# An antibody Fv against ribosomal protein bS6

Our target was small ribosomal subunit protein bS6 from Chloroflexota: MNGANERQYELVYILRPQLDEAGINSFDARLCEAITAQGGHDIATELWGKRTLAYPINRQYEGYYILHRFQMPPTGTEEVERLLRYSEDVMRFLLMRRDE

We started from this antibody Fv, numbered sequentially along each chain: VH: QVQLVQSGAEVKKPGSSVKVSCKASGYSFTLAFIHWVRQAPGQGLEWMGIINDLLAMLYYNQRFKGRVTITADESTSTAYMELSSLRSEDTAVYYCARQELFEPESVYWGQGTLVTVSS VL: DIVMTQTPLSLSVTPGQPASISCRSSQSLLNIFGKNSLHWYLQKPGQSPQLLIYKASNRASGVPDRFSGSGSGTDFTLKISRVEAEDVGVYYCMQSVQEPYTFGQGTKLEIK

Co-folded model of the target and the binder:
Amino acid sequence: MNGANERQYELVYILRPQLDEAGINSFDARLCEAITAQGGHDIATELWGKRTLAYPINRQYEGYYILHRFQMPPTGTEEVERLLRYSEDVMRFLLMRRDE
Amino acid sequence: QVQLVQSGAEVKKPGSSVKVSCKASGYSFTLAFIHWVRQAPGQGLEWMGIINDLLAMLYYNQRFKGRVTITADESTSTAYMELSSLRSEDTAVYYCARQELFEPESVYWGQGTLVTVSS
Amino acid sequence: DIVMTQTPLSLSVTPGQPASISCRSSQSLLNIFGKNSLHWYLQKPGQSPQLLIYKASNRASGVPDRFSGSGSGTDFTLKISRVEAEDVGVYYCMQSVQEPYTFGQGTKLEIK
Repeated sequence: MNGANERQYELVYILRPQLDEAGINSFDARLCEAITAQGGHDIATELWGKRTLAYPINRQYEGYYILHRFQMPPTGTEEVERLLRYSEDVMRFLLMRRDE
Repeated sequence: QVQLVQSGAEVKKPGSSVKVSCKASGYSFTLAFIHWVRQAPGQGLEWMGIINDLLAMLYYNQRFKGRVTITADESTSTAYMELSSLRSEDTAVYYCARQELFEPESVYWGQGTLVTVSS
Repeated sequence: DIVMTQTPLSLSVTPGQPASISCRSSQSLLNIFGKNSLHWYLQKPGQSPQLLIYKASNRASGVPDRFSGSGSGTDFTLKISRVEAEDVGVYYCMQSVQEPYTFGQGTKLEIK
């Protein structure tokens, strides 16, 4: 329909604190691969790391915070959200479109 | 443009409390971390804590031994820092800083609030 | 708490000459993704702090290219290739690898 319909997305997700470094890296690699498979690119990553929570999430009082910015066709959001929603390691996520 | 406006200077007695406000115009606090940093006269910067209610981020620097409380009111885009049981060494300029959630290199600072604790 | 140690604490520089400020941390500032969570701030006289360098080597928006950062792990350096009058102020390094975030003591830069 419209030409290149890529949108800018912003994602923050929180992983359970029991994951070790390898587990965090493995999950994040799978997520980035899913984004790429959906046509995502220019993935900028920010690790905030393990942080104390103001209130418990899934009975956890800490969590690992990872942030991504990327461009992707909007048709890819369902698959990215599905991966995040169904992972037992993800305590919370927020996927938003930047260009509103 | 993001502007952070802090409440005005205060003079306090030892043992009392102070509550400093930090209002952001043009932006919601839901997409930012708010930091509090203080600076005693002639001294360096000291990080006090961080908040983002949406992402459950809240941490108080333990150097304040539970005397600091940081809150945010998203309906008014205002963050607050309250320091209780004030001592003379709490005399400082108190800064809020807004760090964009998804552009963490984008950090905006308030103008600072001088709190003077005098006996 | 991660202790951040700056040297020198004071620096007097002739305009046009280079300046170099060292920051050492008591623990590695590499996060689990291998990025250095080390940042440099400048506080000009009478002003709030402003970010100069983030993640050890990236210049913040609007920062002149005469400012550069380098280093990794526990040893970091801020360099100013040619000091100008507007560079006067106190320079702080800061780590954000773990809570509580901590600053160095500051390095006061003055023009000779």

Every structure and outcome here was predicted by computation, with no measured affinity behind it.

## Heavy-chain loops H2 and H3

Let's begin with heavy-chain L55N, in CDR-H2. The leucine rested against target V12, and its backbone hydrogen-bonded to target Y65. This mutant was predicted to bind far more weakly than the starting design, which remained the incumbent. No reliable pose emerged, so we can only infer that a polar amide suited this hydrophobic spot poorly.

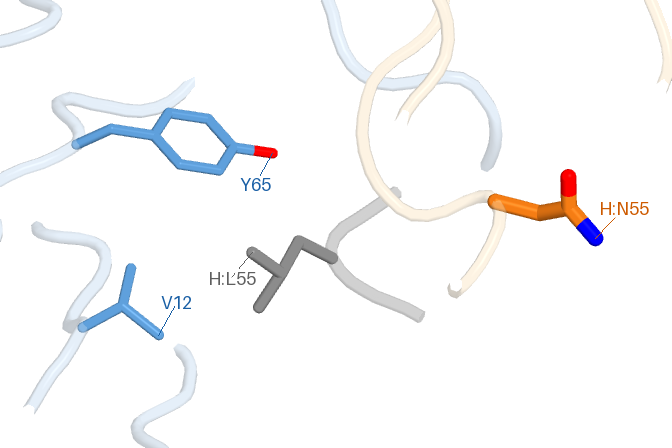
Heavy-chain L55N laid onto the earlier pose, with the old side chain gray, the new one orange, and target V12 and Y65 blue. Dashes in these pictures mark polar contacts in a single prediction; the discussion ignores those that don't recur across predictions.

Now take heavy-chain E103Y, in CDR-H3, where the glutamate formed salt bridges with target R69 and R98. Predicted affinity increased, and the mutant became the incumbent. The tyrosine lay against R69, while heavy-chain E105 came near the like-charged target E46. Perhaps a ring against arginine was worth more than salt bridges that competed with water.

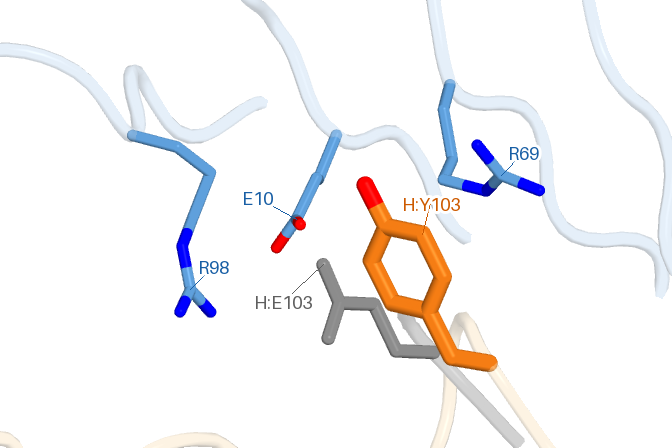
Heavy-chain E103Y with target E10, R69 and R98.

The next mutant paired heavy-chain A56V with light-chain A60V. The heavy-chain alanine touched target Y55 and shared a backbone hydrogen bond with target A54; the light-chain alanine had no lasting target contact. The pair was computed to be favorable, and both edits were carried forward. Heavy-chain V56 kept its contacts and added packing against target A54 and I57, light-chain F33 met target D28, and light-chain V60 remained uninvolved. Fuller packing at 56 seemed the likelier cause, though neither edit was tested alone.

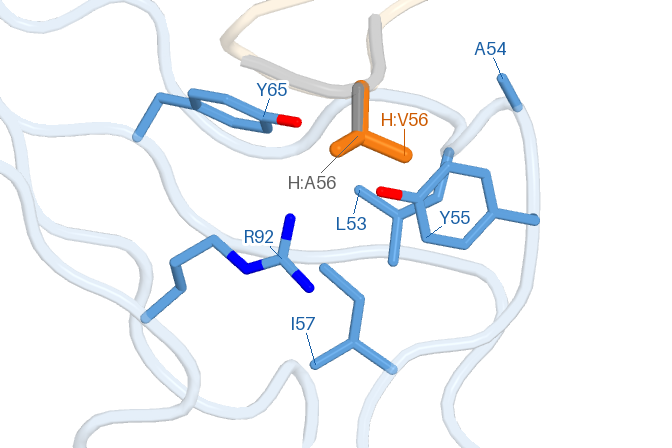
Heavy-chain A56V with target residues including A54, Y55 and I57.

## Around target W48, R51 and T52

What about light-chain E99Y? This CDR-L3 glutamate leaned on target R51 and hydrogen-bonded to both the backbone and side chain of target T52. The edit was predicted to impair binding and was dropped. Tyrosine still touched R51 but made neither hydrogen bond, probably the main cost. Heavy-chain L58 also lost target A54, and light-chain Y101 stopped packing against R51.

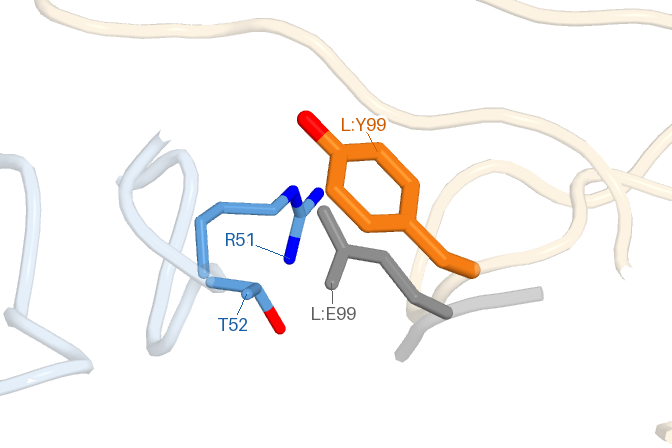
Light-chain E99Y with target R51 and T52.

Heavy-chain Q99F replaced a CDR-H3 glutamine that sat against target W48. Predicted affinity decreased sharply, so the incumbent stayed. You might expect two aromatic rings to pair, but the phenylalanine found no stable target contact. Other contacts shifted: heavy-chain M57 and L101 picked up W48, while heavy-chain F102 and P104 lost target M96 and E46, respectively. The bulky ring may have displaced its loop.

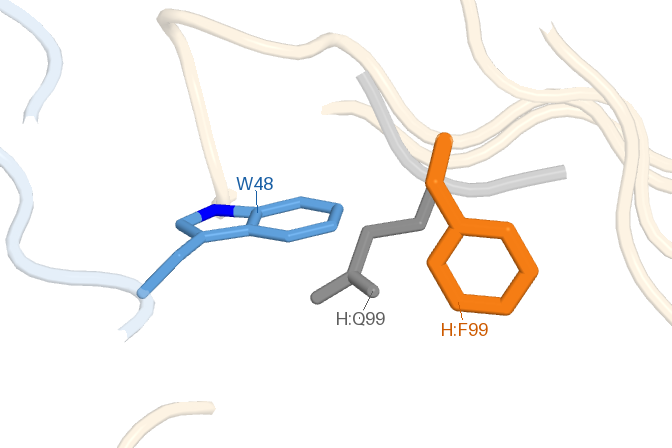
Heavy-chain Q99F with target W48.

Then came heavy-chain M57F, at a CDR-H2 methionine nestled against target R51 and Y65. It was computed to be strongly unfavorable and was set aside. The ring reached the same partners, but light-chain F33 lost target D28, and light-chain V97 lost its backbone hydrogen bond to R51. A flexible side chain may have fitted where a rigid ring disturbed its neighbors.

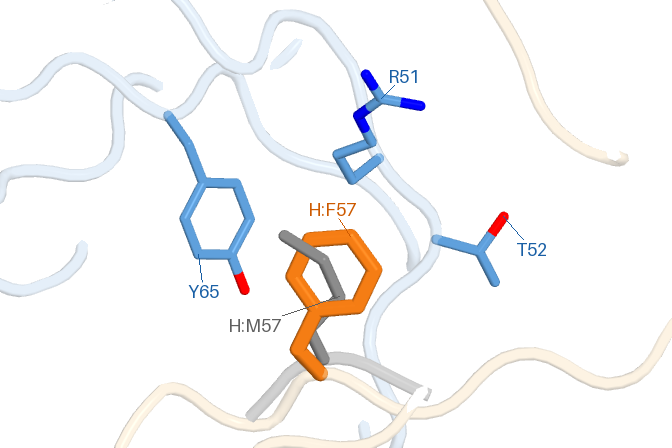
Heavy-chain M57F with target R51, T52 and Y65.

Another mutant combined heavy-chain M57H and F102H. The methionine, remember, touched target R51 and Y65. The CDR-H3 phenylalanine lay among target E10, L11, V12, L67, H68, R69 and M96, with a backbone hydrogen bond to R69. This mutant was predicted to bind more weakly, and neither edit was kept.

Heavy-chain H57 traded Y65 for target T52. Heavy-chain H102 gained hydrogen bonds to the backbones of L11 and H68 but lost V12 and M96. Nearby, light-chain E99 gained a salt bridge to R51, while light-chain S96 lost its hydrogen bond there. The new polar contacts apparently did not repay the lost packing, although we cannot divide the cost between the edits.

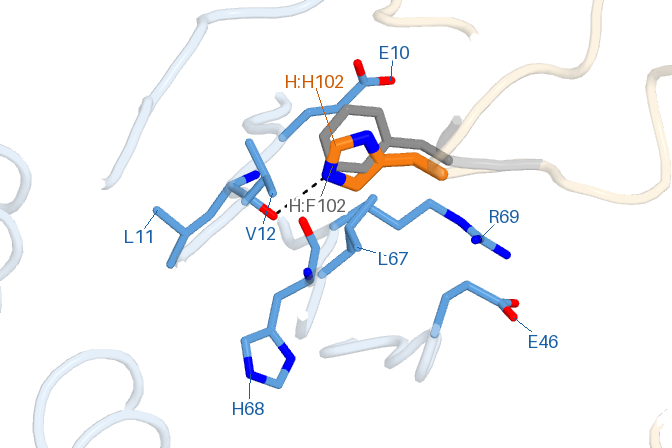
Heavy-chain F102H with target residues including L11, V12, L67 and H68.

## Heavy-chain loops H1 and H2

Consider heavy-chain L31Y, in CDR-H1, where leucine touched target M96. Predicted affinity was essentially unchanged, and the incumbent kept its leucine. Tyrosine touched the same methionine, suggesting that either side chain could supply this contact.

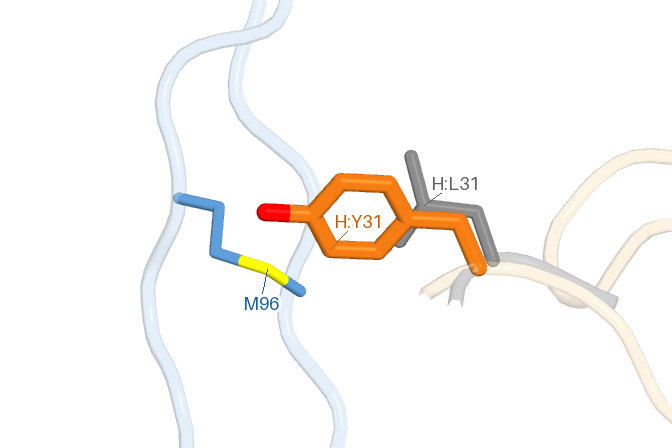
Heavy-chain L31Y with target M96.

Next, heavy-chain T30R came together with heavy-chain M57F. The threonine had no regular target partner, while the methionine lay against target R51 and Y65. The combination was predicted to impair binding, and the incumbent stood. The new arginine found no partner either; the phenylalanine kept both contacts, and light-chain V97 again lost its bond to R51. The penalty was milder than for M57F alone, but the contacts did not clearly explain why.

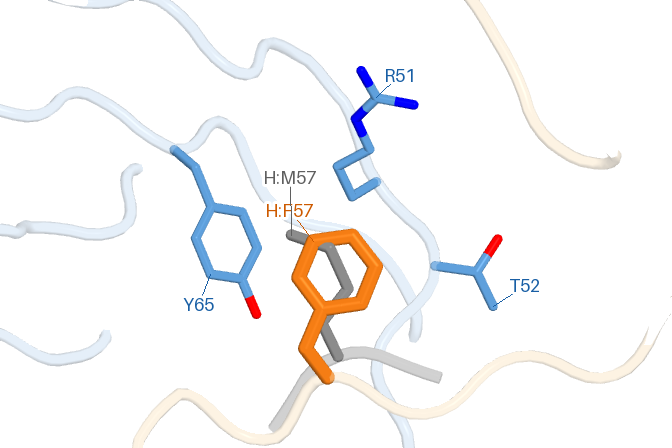
Heavy-chain M57F in the double mutant, with target R51, T52 and Y65.

## The target's strands and adjoining loop

Back in CDR-H3, heavy-chain L101V shortened a residue that touched target L67 and hydrogen-bonded through its backbone to target W48. The mutant was predicted to bind more tightly and became the incumbent. Yet valine only grazed those two residues, so the contacts did not explain the gain. Conceivably, its compact, branched shape helped the loop settle.

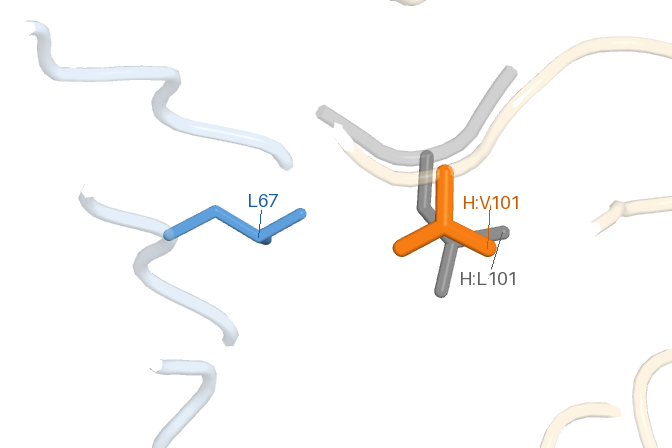
Heavy-chain L101V with target L67.

Further along, heavy-chain E105W replaced a glutamate with no persistent target contact. This was predicted to impair binding severely, and the glutamate stayed. Tryptophan merely brushed target E46 and R69. That did little to explain so large a loss, though its bulk may have strained the loop.

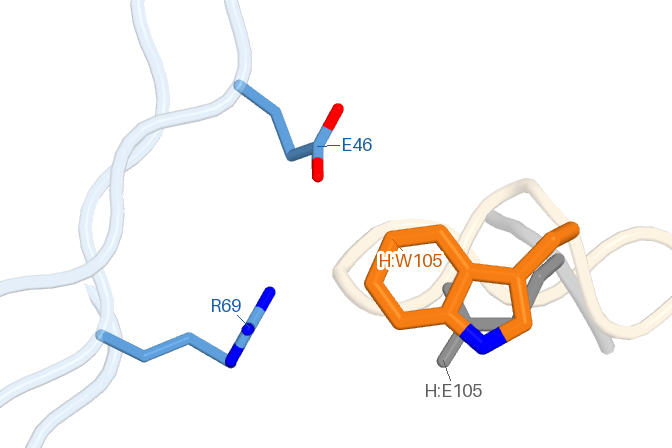
Heavy-chain E105W with target E46 and R69.

How about light-chain V97R? The valine's backbone hydrogen-bonded to target R51. The edit was computed to be about neutral and was not adopted. Arginine preserved the bond, presumably because a backbone contact depended little on the side chain.

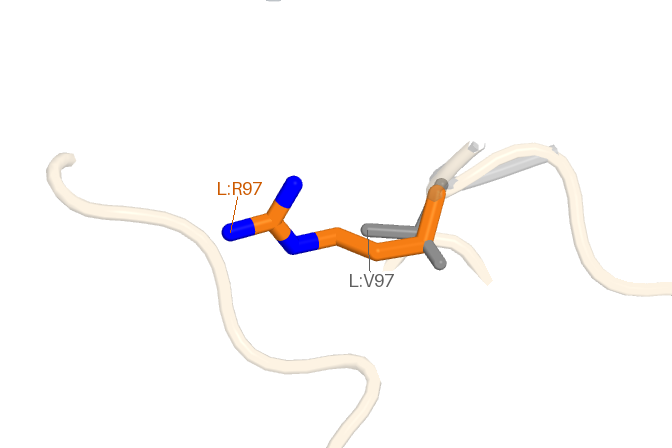
Light-chain V97R, with no target residue close enough to be drawn.

Heavy-chain F102Q took us back to the ring surrounded by target E10, L11, V12, L67, R69 and M96. Predicted affinity decreased steeply, leaving the incumbent in place. Glutamine retained the backbone hydrogen bond to R69 but lost L11, V12 and M96, and light-chain F33 lost target I66. Together with the histidine mutant, this suggested that the pocket needed a large hydrophobic side chain.

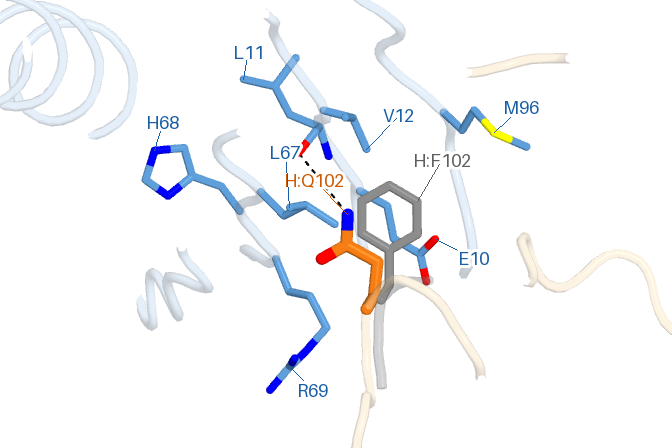
Heavy-chain F102Q with target residues including L11, V12, L67 and M96.

Next door, heavy-chain Y103D replaced the tyrosine, which by now lay against target R69 and R98 and hydrogen-bonded to R98. The mutant was predicted to bind much more weakly and was discarded. Aspartate held neither arginine, despite its opposite charge. Light-chain N31 gained a hydrogen bond to target L47, while light-chain F33 lost target I66. Aspartate was probably too short for glutamate's salt bridges and too small for tyrosine's packing.

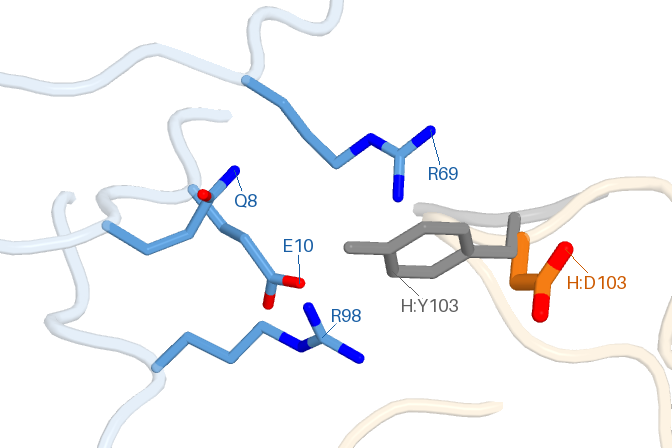
Heavy-chain Y103D with target Q8, E10, R69 and R98.

Over in CDR-H2, heavy-chain L58Y changed a leucine resting on target A54. It was computed to be highly unfavorable, so the leucine stayed. Tyrosine still touched A54, and light-chain F33 gained target I24. The contacts left this result unexplained.

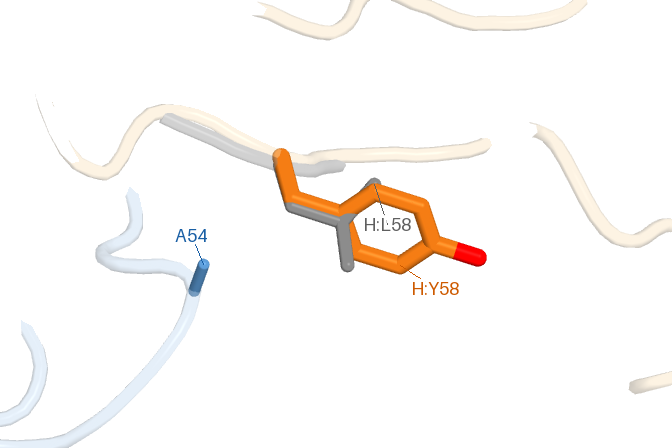
Heavy-chain L58Y with target A54.

## The interface as a whole

The best design carried heavy-chain A56V, L101V and E103Y, plus light-chain A60V, and was predicted to bind far more tightly than the start: VH: QVQLVQSGAEVKKPGSSVKVSCKASGYSFTLAFIHWVRQAPGQGLEWMGIINDLLVMLYYNQRFKGRVTITADESTSTAYMELSSLRSEDTAVYYCARQEVFYPESVYWGQGTLVTVSS VL: DIVMTQTPLSLSVTPGQPASISCRSSQSLLNIFGKNSLHWYLQKPGQSPQLLIYKASNRVSGVPDRFSGSGSGTDFTLKISRVEAEDVGVYYCMQSVQEPYTFGQGTKLEIK

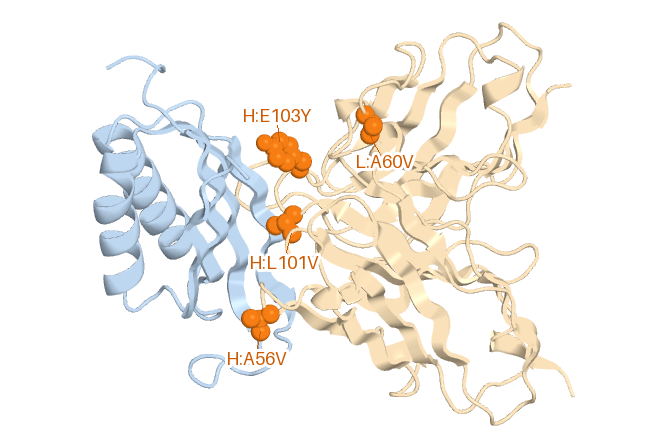
The final complex, with the target pale blue, the binder pale orange and the changed side chains as orange spheres.

So what did this target want? In heavy-chain CDR-H3, the predictions favored a hydrophobic ring at 102 against target V12, L67 and M96, tyrosine at 103 against target R69 and R98, compact valine at 101, and glutamine at 99 beside target W48. In CDR-H2, they favored nonaromatic hydrophobic residues: L55, M57, L58 and probably V56. On the light chain, they favored E99 hydrogen-bonding to target T52. Light-chain I32 and F33 also supplied packing but were never edited, while heavy-chain 31 and light-chain 97 each tolerated the one replacement tried.

The predictions argued against polar replacements at heavy-chain 55 and 102, a short acid at heavy-chain 103, and aromatic bulk at heavy-chain 57, 58, 99 and 105 or light-chain 99.